The target was a DUF1273 family protein from Streptomycetaceae.

Target sequence: MTTLAVTGHMDLTDESVPLVREALRSLLAGYSEDLIGVSCIAAGSDSIFAEEVTAAGGRLVVVVPSQDYRARKVKPEHAAVFDHLVETAVEVFTLPHETAGRSAYEAANAELLQRADRLVAVWDGLPPSGKGGGTADTVQDARAAGVPVDVVWPDGAARRG

Starting binder sequence: QIYRFSKEDGSVLEAYLLHDEEFMPEKYREAKRSGKISDDTDYDDFYRDYSASSDDDDDDDWR

The two are predicted to dock like this:
């Protein structure tokens, strides 16, 4: 049984989505049906990963950073995908923070890394923004903790910026 | 699944075994009890207003 956690950019261009999906599908094909994927199912990378884990026959575990996250941070255009993935997950863990924010996100990233055998990072390779709790921060923390990182950034992938 | 923690630091496990579906309904009931919303505000209007009142700063794209 192998547990993969995901981090990755939310703001992928439309053209990047199928590229990232194909790269994730190829990565996941190397794992057995005993795969567990752990995701916060943010829009973009987190959700693409979650969809591809279940498509590969793996089990999805969802980590929600705060009690108000669904109400305050899940935009209308992402709501249907978010709710579907919560229903598809074998387990959903909502962290004890009442309010979404950088401390909740940092705690969620720590939870992902505590569970992970490996981190899959859909990441353009640029350093942390300084705000905390993002993709680059999670990669940095994974490496410091000795969690191996698979970086996924196929040719042609880009962020909206 | 049960969230794991260490007992040596005096922390109590705050295990969230499942998605908490009562968070928003309880916020609604509290708001009515405290008078922060009128008795005429229904749950769907409350939910919409709660969502719209979120701090919409740079953490929308937190990844």
């Amino acid at each position: 049984m192998t547990t993969l956690a995901v981090t990755g950019h939310m703001d992928l261009t439309d053209e990047s989505v199928p590229l990232v999906r194909e790269a994730l599908r190829s990565l996941l094909a190397g794992y057995s049906e005993d795969l567990i994927g752990v995701s916060c199912i943010a829009a973009g990378s987190d959700s693409i990963f979650a969809e591809e884990v279940t498509a590969a026959g793996g089990r999805l575990v969802v980590v929600v950073p705060s009690q108000d996250y669904r109400a305050r941070k899940v935009k209308p255009e992402h709501a249907a995908v978010f709710d579907h993935l919560v229903e598809t997950a074998v387990e959903v863990f909502t962290l004890p923070h009442e309010t979404a924010g950088r401390s909740a996100y940092e705690a969620a990233n720590a939870e992902l890394l505590q569970r992970a055998d490996r981190l899959v990072a859909v990441w353009d390779g640029l350093p942390p923004s300084g705000k905390g709790g993002g993709t680059a921060d999670t990669v940095q923390d994974a490496r410091a903790a000795g969690v191996p990182v698979d970086v996924v950034w196929p040719d042609g992938a880009a962020r909206r910026g | 699944q049960i969230y794991r923690f260490s007992k040596e630091d005096g922390s109590v496990l705050e295990a969230y075994l499942l998605h908490d579906e009562e968070f928003m309904p309880e916020k609604y009931r509290e708001a009515k009890r405290s008078g922060k919303i009128s008795d005429d505000t229904d749950y769907d209007d409350f939910y919409r207003d709660y969502s719209a009142s979120s701090d919409d700063d740079d953490d929308d794209d937190w990844r």

Every structure and every binding effect described here was computed from modelled interfaces; none was measured.

The first variant carried S6T, in strand 1 of the binder, and the substitution was predicted to be damaging. Threonine keeps the hydroxyl of serine and adds a methyl group. Neither the starting design nor the variant was placed confidently against the target, so no contact explains the result. The working design remained the starting sequence.

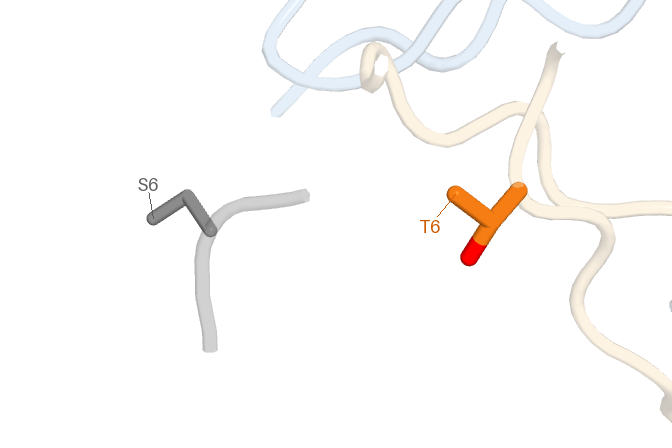
Close-up of S6T, with the old side chain in gray and the new one in orange; the target is colored blue, but none of its residues is close enough to be drawn. Dashes in these pictures mark polar contacts in a single prediction; the text follows the consensus of the predictions, so the two can differ.

K27F, in helix 1, was likewise predicted to be damaging relative to the working design. It exchanged a long, positively charged side chain for a nonpolar aromatic one. The position of the binder was again uncertain both before and after, which leaves the loss unexplained, and K27 was kept.

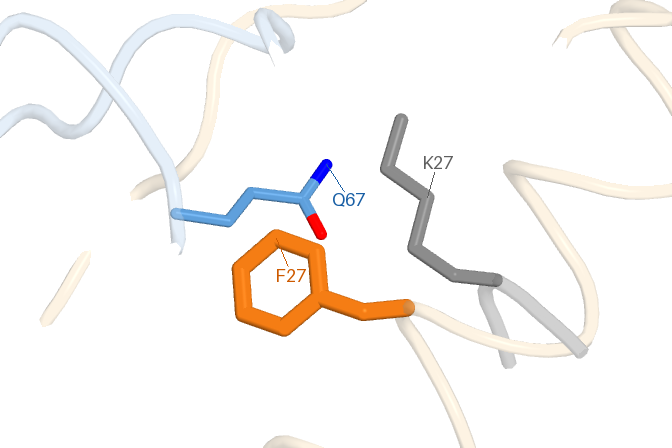
Close-up of K27F, with target residue Q67 drawn.

R63T altered the last residue of the binder, in its C-terminal loop, and was predicted to be damaging. The substitution removed a positive charge and much of the side chain's length. Without a reliable pose for either sequence, no particular lost contact could be named. R63 stayed in the working design.

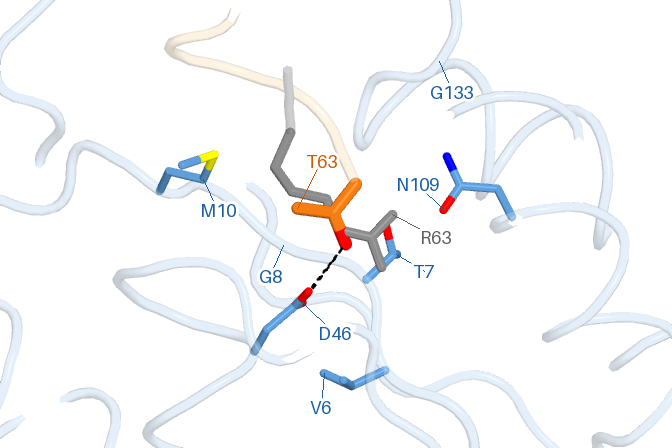
Close-up of R63T, with target residues V6, T7, G8, M10, D46, N109 and G133 drawn.

F23L, in helix 1, replaced an aromatic ring with a smaller, branched nonpolar side chain. This too was predicted to be damaging. Both sequences lacked a dependable placement on the target, so the contacts offer no reason, and F23 was retained.

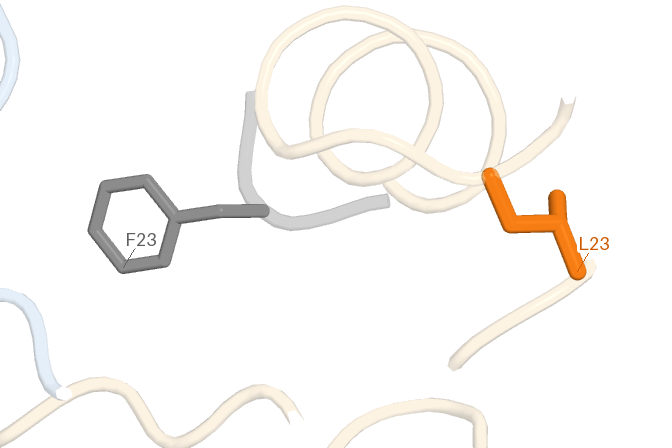
Close-up of F23L; no target residue is close enough to be drawn.

The next variant combined E14M in helix 1, D56E in helix 2, and D58F and W62L in the C-terminal loop. Together they were predicted to be damaging. Two acids gave way to nonpolar side chains, one acid was lengthened, and a large aromatic became a smaller aliphatic. With the pose unresolved on both sides of the comparison, the effect cannot be divided among the four, and none was carried forward.

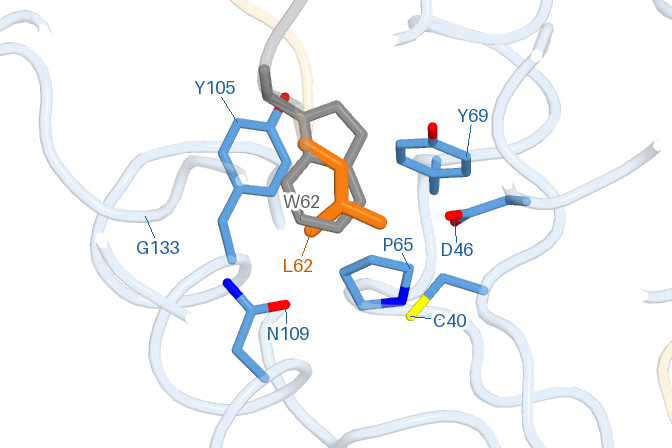
Close-up of W62L, with target residues C40, D46, P65, Y69, Y105, N109 and G133 drawn.

E14R tested helix 1 again, this time reversing the charge at position 14. It was predicted to be damaging. No trustworthy contact was available for either E14 or R14, so the charge reversal cannot be tied to any target residue. The working design kept E14.

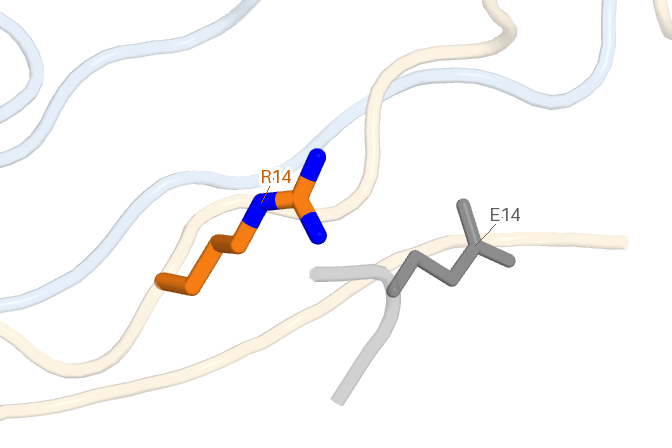
Close-up of E14R; no target residue is close enough to be drawn.

H19V, also in helix 1, exchanged a polar aromatic ring for a compact nonpolar side chain and was predicted to be damaging. The modelled interface was still too uncertain to show what either residue did. H19 remained, and the working design was still the starting sequence.

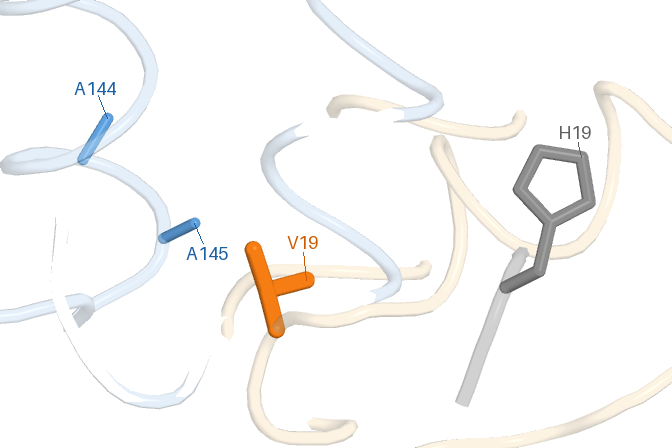
Close-up of H19V, with target residues A144 and A145 drawn.

V12P, Y16F and D20H in helix 1 were then combined with S53A in helix 2. The set was predicted to be strongly advantageous, and all four substitutions entered the working design. The binder now had a confident pose. P12 packed against target E87; F16 lay against V64, R70, F82 and V86; H20 packed against R70 and A71; and A53 made only marginal contact with R72. One inference is that the ring of H20 offered more packing surface than the small acid it replaced. The four changes were not separated, however, so none can claim the gain.

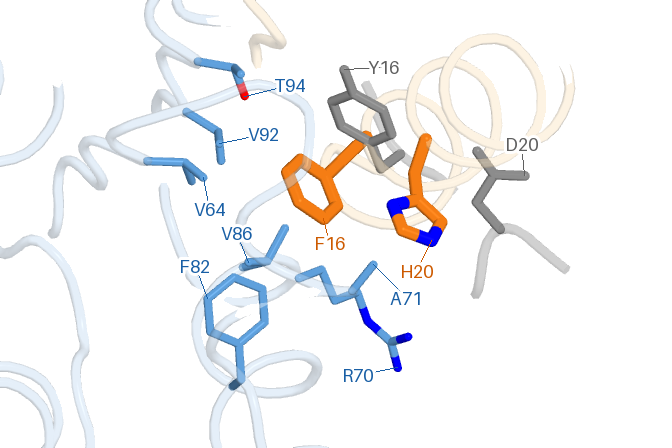
Close-up of Y16F and D20H, with target residues V64, R70, A71, F82, V86, V92 and T94 drawn.

Y3M and F5L in strand 1 were joined by A53G and D56Y in helix 2, and the combination was predicted to be damaging. In the working design, Y3 packed on target residues Q67, T94 and P96, and F5 packed on V92. M3 kept only the packing on T94, while L5 still packed on V92. The backbone hydrogen bonds of these two positions, to T94 and V92, survived. Elsewhere, S6 lost its hydrogen bond to E91 and R63 lost a backbone hydrogen bond to T135, although D58 gained a salt bridge with K131. The smaller reach of M3 without an aromatic ring may have contributed, but the changes came together. The working design was unchanged.

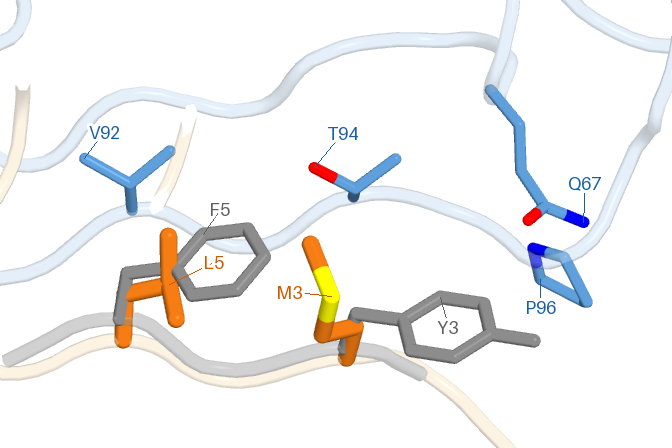
Close-up of Y3M and F5L, with target residues Q67, V92, T94 and P96 drawn.

F5L and A53G were tried again, now with D56S in helix 2 and D61N in the C-terminal loop. This variant was also predicted to be damaging. L5 preserved both the packing on V92 and the backbone pairing there, and G53 still only grazed R72. Position 56 had no lasting target contact before or after. D61 had sat near target D11, a residue of like charge, whereas N61 made slight contact with M10. Removing that probable repulsion did not rescue the set: Y3, itself unaltered, lost its packing on Q67 and P96, and S6 lost its hydrogen bond to E91. All four substitutions were dropped.

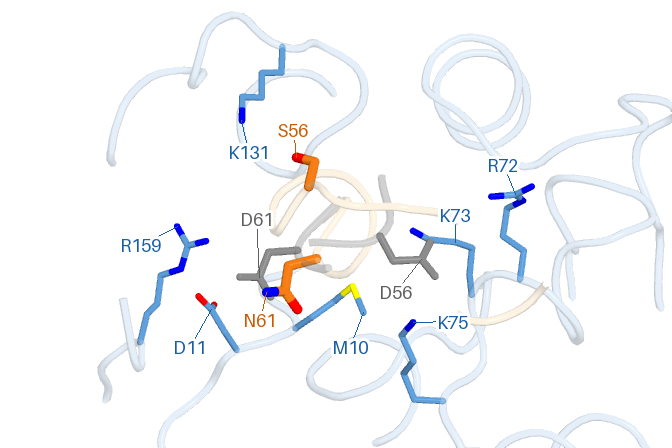
Close-up of D61N and D56S, with target residues M10, D11, R72, K73, K75, K131 and R159 drawn.

D55E, a single substitution in helix 2, was predicted to be strongly damaging. D55 had formed a salt bridge with target R72; E55 made no lasting contact, and W62 also lost its packing on M10. Since both residues are acidic, the likely inference is that the extra length of glutamate suited this position poorly. D55 was kept.

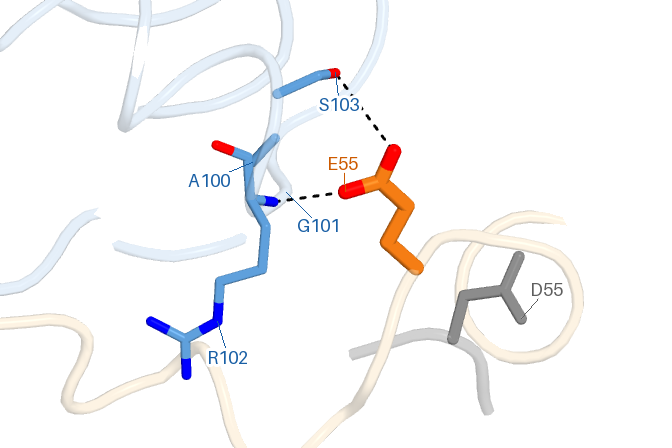
Close-up of D55E, with target residues A100, G101, R102 and S103 drawn.

Q1E, at the N-terminus, was combined with Y3M, R4N and F5M in strand 1. The four were predicted to be strongly damaging together. Before the change, Q1 grazed P96, Y3 packed on Q67, T94 and P96, R4 packed on F93 and formed a salt bridge with E91, and F5 packed on V92. Y3 and F5 also paired through their backbones with T94 and V92. Afterwards the binder no longer had a confident placement. Loss of the charge that R4 set against E91 is one plausible contributor, though not an isolated one. The working design was left intact.

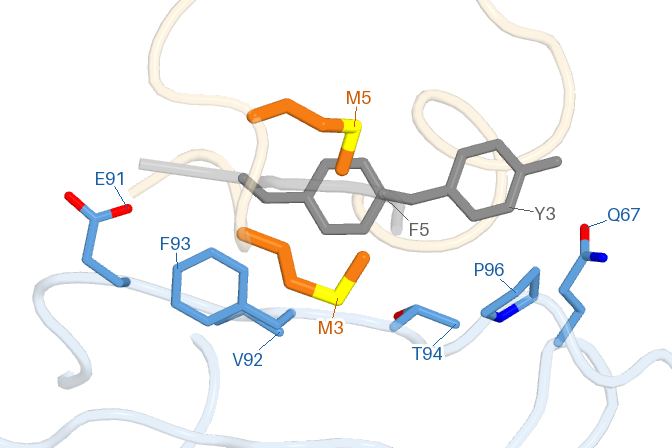
Close-up of Y3M and F5M, with target residues Q67, E91, V92, F93, T94 and P96 drawn.

R4F in strand 1, F23N in helix 1, and D58S and W62V in the C-terminal loop made up the following variant. It was predicted to be strongly damaging. R4 had bridged to E91 and packed on F93; F23 had packed on Q67, D68 and E98; W62 had packed on M10, C40, P65 and Y105 and hydrogen-bonded to Y69. D58 had no steady partner. The altered binder could not be placed with confidence. The reduced size of V62, which also cannot hydrogen-bond through its side chain, may have mattered, but the shared result does not single it out. None of the four was adopted.

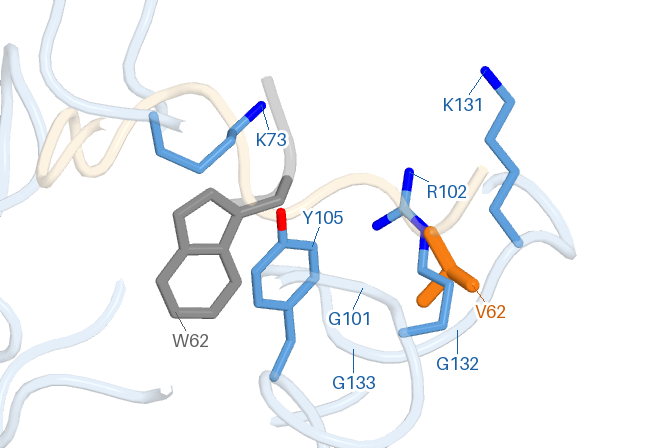
Close-up of W62V, with target residues K73, G101, R102, Y105, K131, G132 and G133 drawn.

K7R, in the loop after strand 1, came with P12V, F23V and P25L in helix 1, and the group was predicted to be strongly damaging. K7 had hydrogen-bonded through its side chain to the backbone of E87 and T88, while its own backbone paired with V90. P12 had packed on E87 and F23 on Q67, D68 and E98; P25 had no lasting contact. Confidence in the pose was lost. K7R conserved the positive charge, so charge loss at that position cannot be the reason, and the contacts do not show which substitution was responsible. The working design stood.

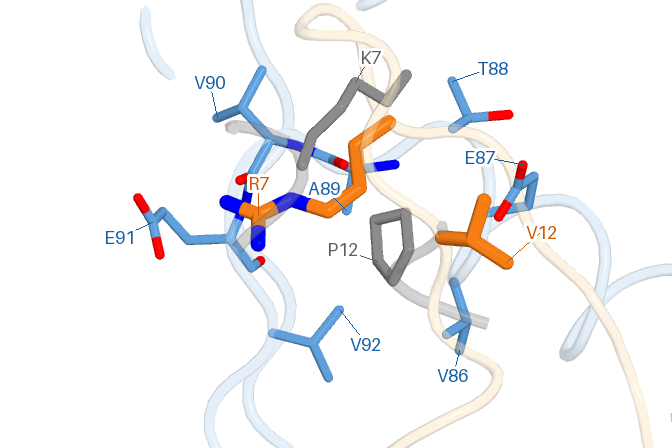
Close-up of K7R and P12V, with target residues V86, E87, T88, A89, V90, E91 and V92 drawn.

S6T in strand 1, F23V in helix 1, and D55S and D56A in helix 2 were also predicted to be strongly damaging as a set. T6 lost the hydrogen bond that S6 had made to E91. V23 still packed on Q67 but no longer on D68 or E98, and S55 only grazed R72, where D55 had formed a salt bridge. Position 56 was without a steady contact throughout. H19 lost its hydrogen bond to Q67, and W62 its packing on M10. Removing the negative charge at position 55 probably weakened the pairing with R72, but its share of the loss is unknown. All four original residues were retained.

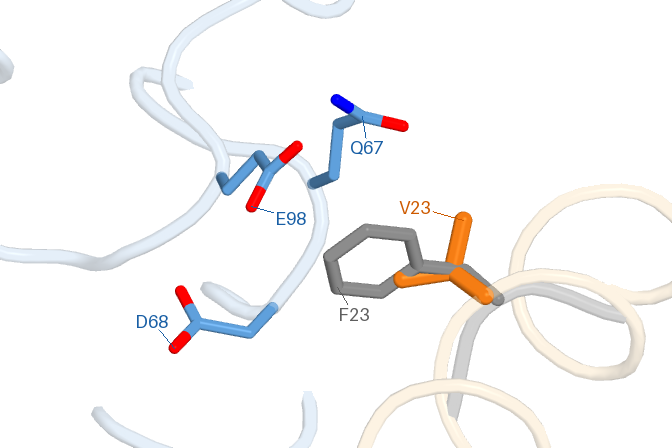
Close-up of F23V, with target residues Q67, D68 and E98 drawn.

S54G, alone in helix 2, was predicted to be advantageous and became part of the working design. S54 had made no lasting contact, whereas the backbone of G54 hydrogen-bonded to target K73. Nearby, D57 gained salt bridges with R72 and K73, and D59 gained one with K73. A reasonable inference is that the small, flexible glycine let this acidic stretch settle against the basic residues.

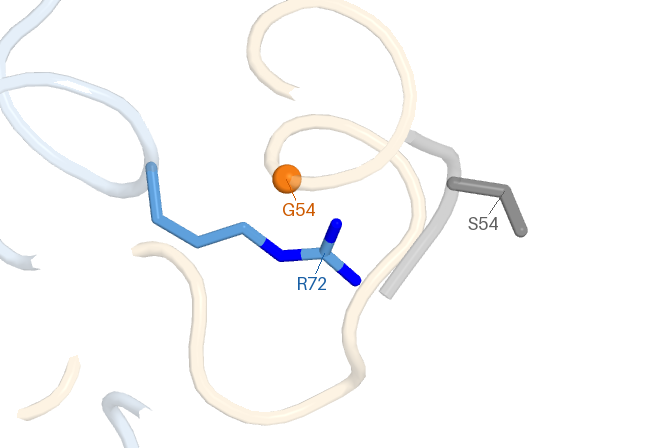
Close-up of S54G, with target residue R72 drawn.

Y47F, in helix 2, was predicted to be strongly damaging. The substitution removed only a hydroxyl, and both side chains packed on target A71. No other contact was seen to change, so the interface does not account for so large a loss. Y47 was kept.

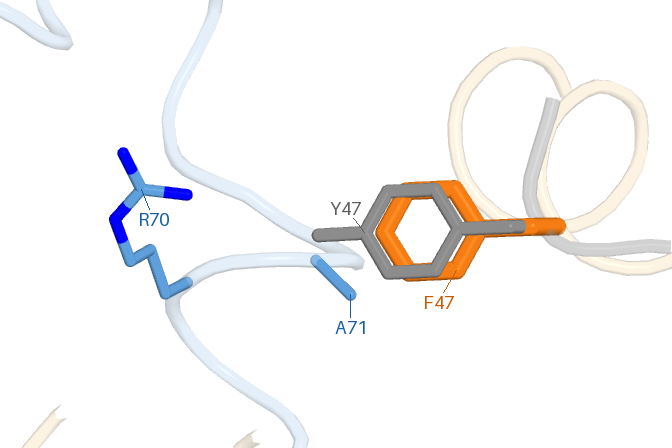
Close-up of Y47F, with target residues R70 and A71 drawn.

F16Y, in helix 1, restored the starting residue at position 16 and was predicted to be tolerated, with essentially no change. Y16 packed on the same four residues as F16: V64, R70, F82 and V86. H19 gained packing on Q67, and H20 gained packing on D68 and a side-chain hydrogen bond to the backbone of Q67, yet these additions brought no predicted benefit. An aromatic ring appears to be what this site needs, with or without the hydroxyl. F16 stayed in the working design.

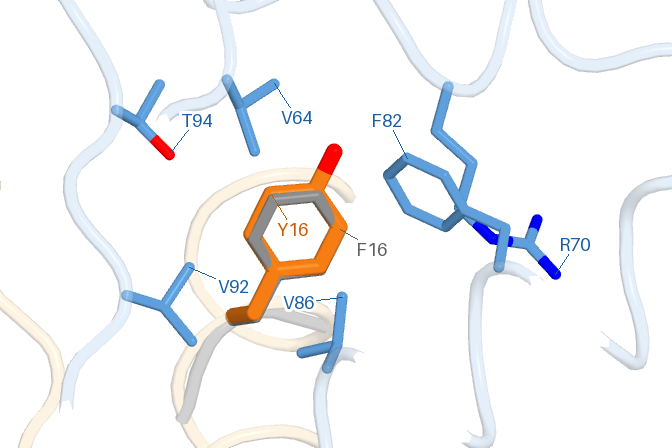
Close-up of F16Y, with target residues V64, R70, F82, V86, V92 and T94 drawn.

The best design overall was therefore the one carrying V12P, Y16F, D20H, S53A and S54G, predicted to be far better than the starting sequence.

Final binder sequence: QIYRFSKEDGSPLEAFLLHHEEFMPEKYREAKRSGKISDDTDYDDFYRDYSAAGDDDDDDDWR

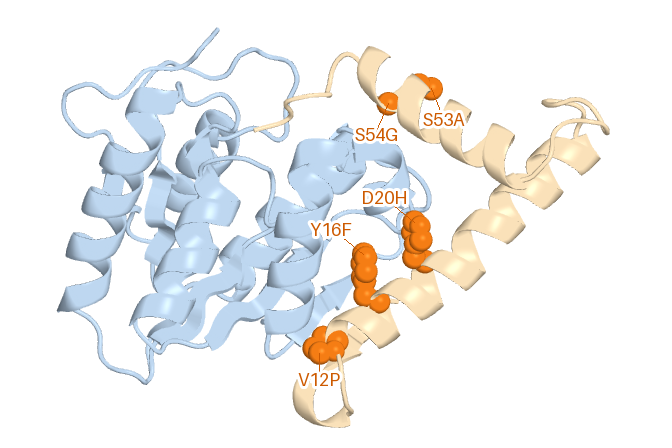
The whole final complex, with the target in pale blue, the binder in pale orange and the side chains that differ from the start shown as orange spheres.

Taken together, the predictions favored a binder that meets this target in three ways. The first is strand pairing: the backbones of Y3, F5 and K7 bonded to target T94, V92 and V90. Around them, the models favored an aromatic at position 3, a positive charge at position 4 facing E91, and serine at position 6. F5 was never replaced alone, so its preference is less certain.

The second is a nonpolar and aromatic face on helix 1. Position 16 accepted either F or Y against V64, R70, F82 and V86. F23 was favored over the smaller or polar residues tried, although only leucine was tested alone, and before the pose was confident. H20 packed on A71, but its benefit was never separated from that of its companions.

The third is an acidic C-terminal segment facing R72, K73 and K75. D55 was favored over the longer E55, G54 over S54, and D57, D59 and D60 supplied further negative charge. At the end of the chain, W62 packed on C40, P65 and Y105, and R63 formed a salt bridge with D46 and hydrogen bonds with T7 and N109. Smaller replacements at both positions fared worse, though W62 was changed only in company.

The predictions advise against trimming these aromatics, against removing the charges that face opposite charges, and against assuming that a conservative change is safe: D55E and Y47F were both strongly damaging, the latter for reasons the contacts do not reveal.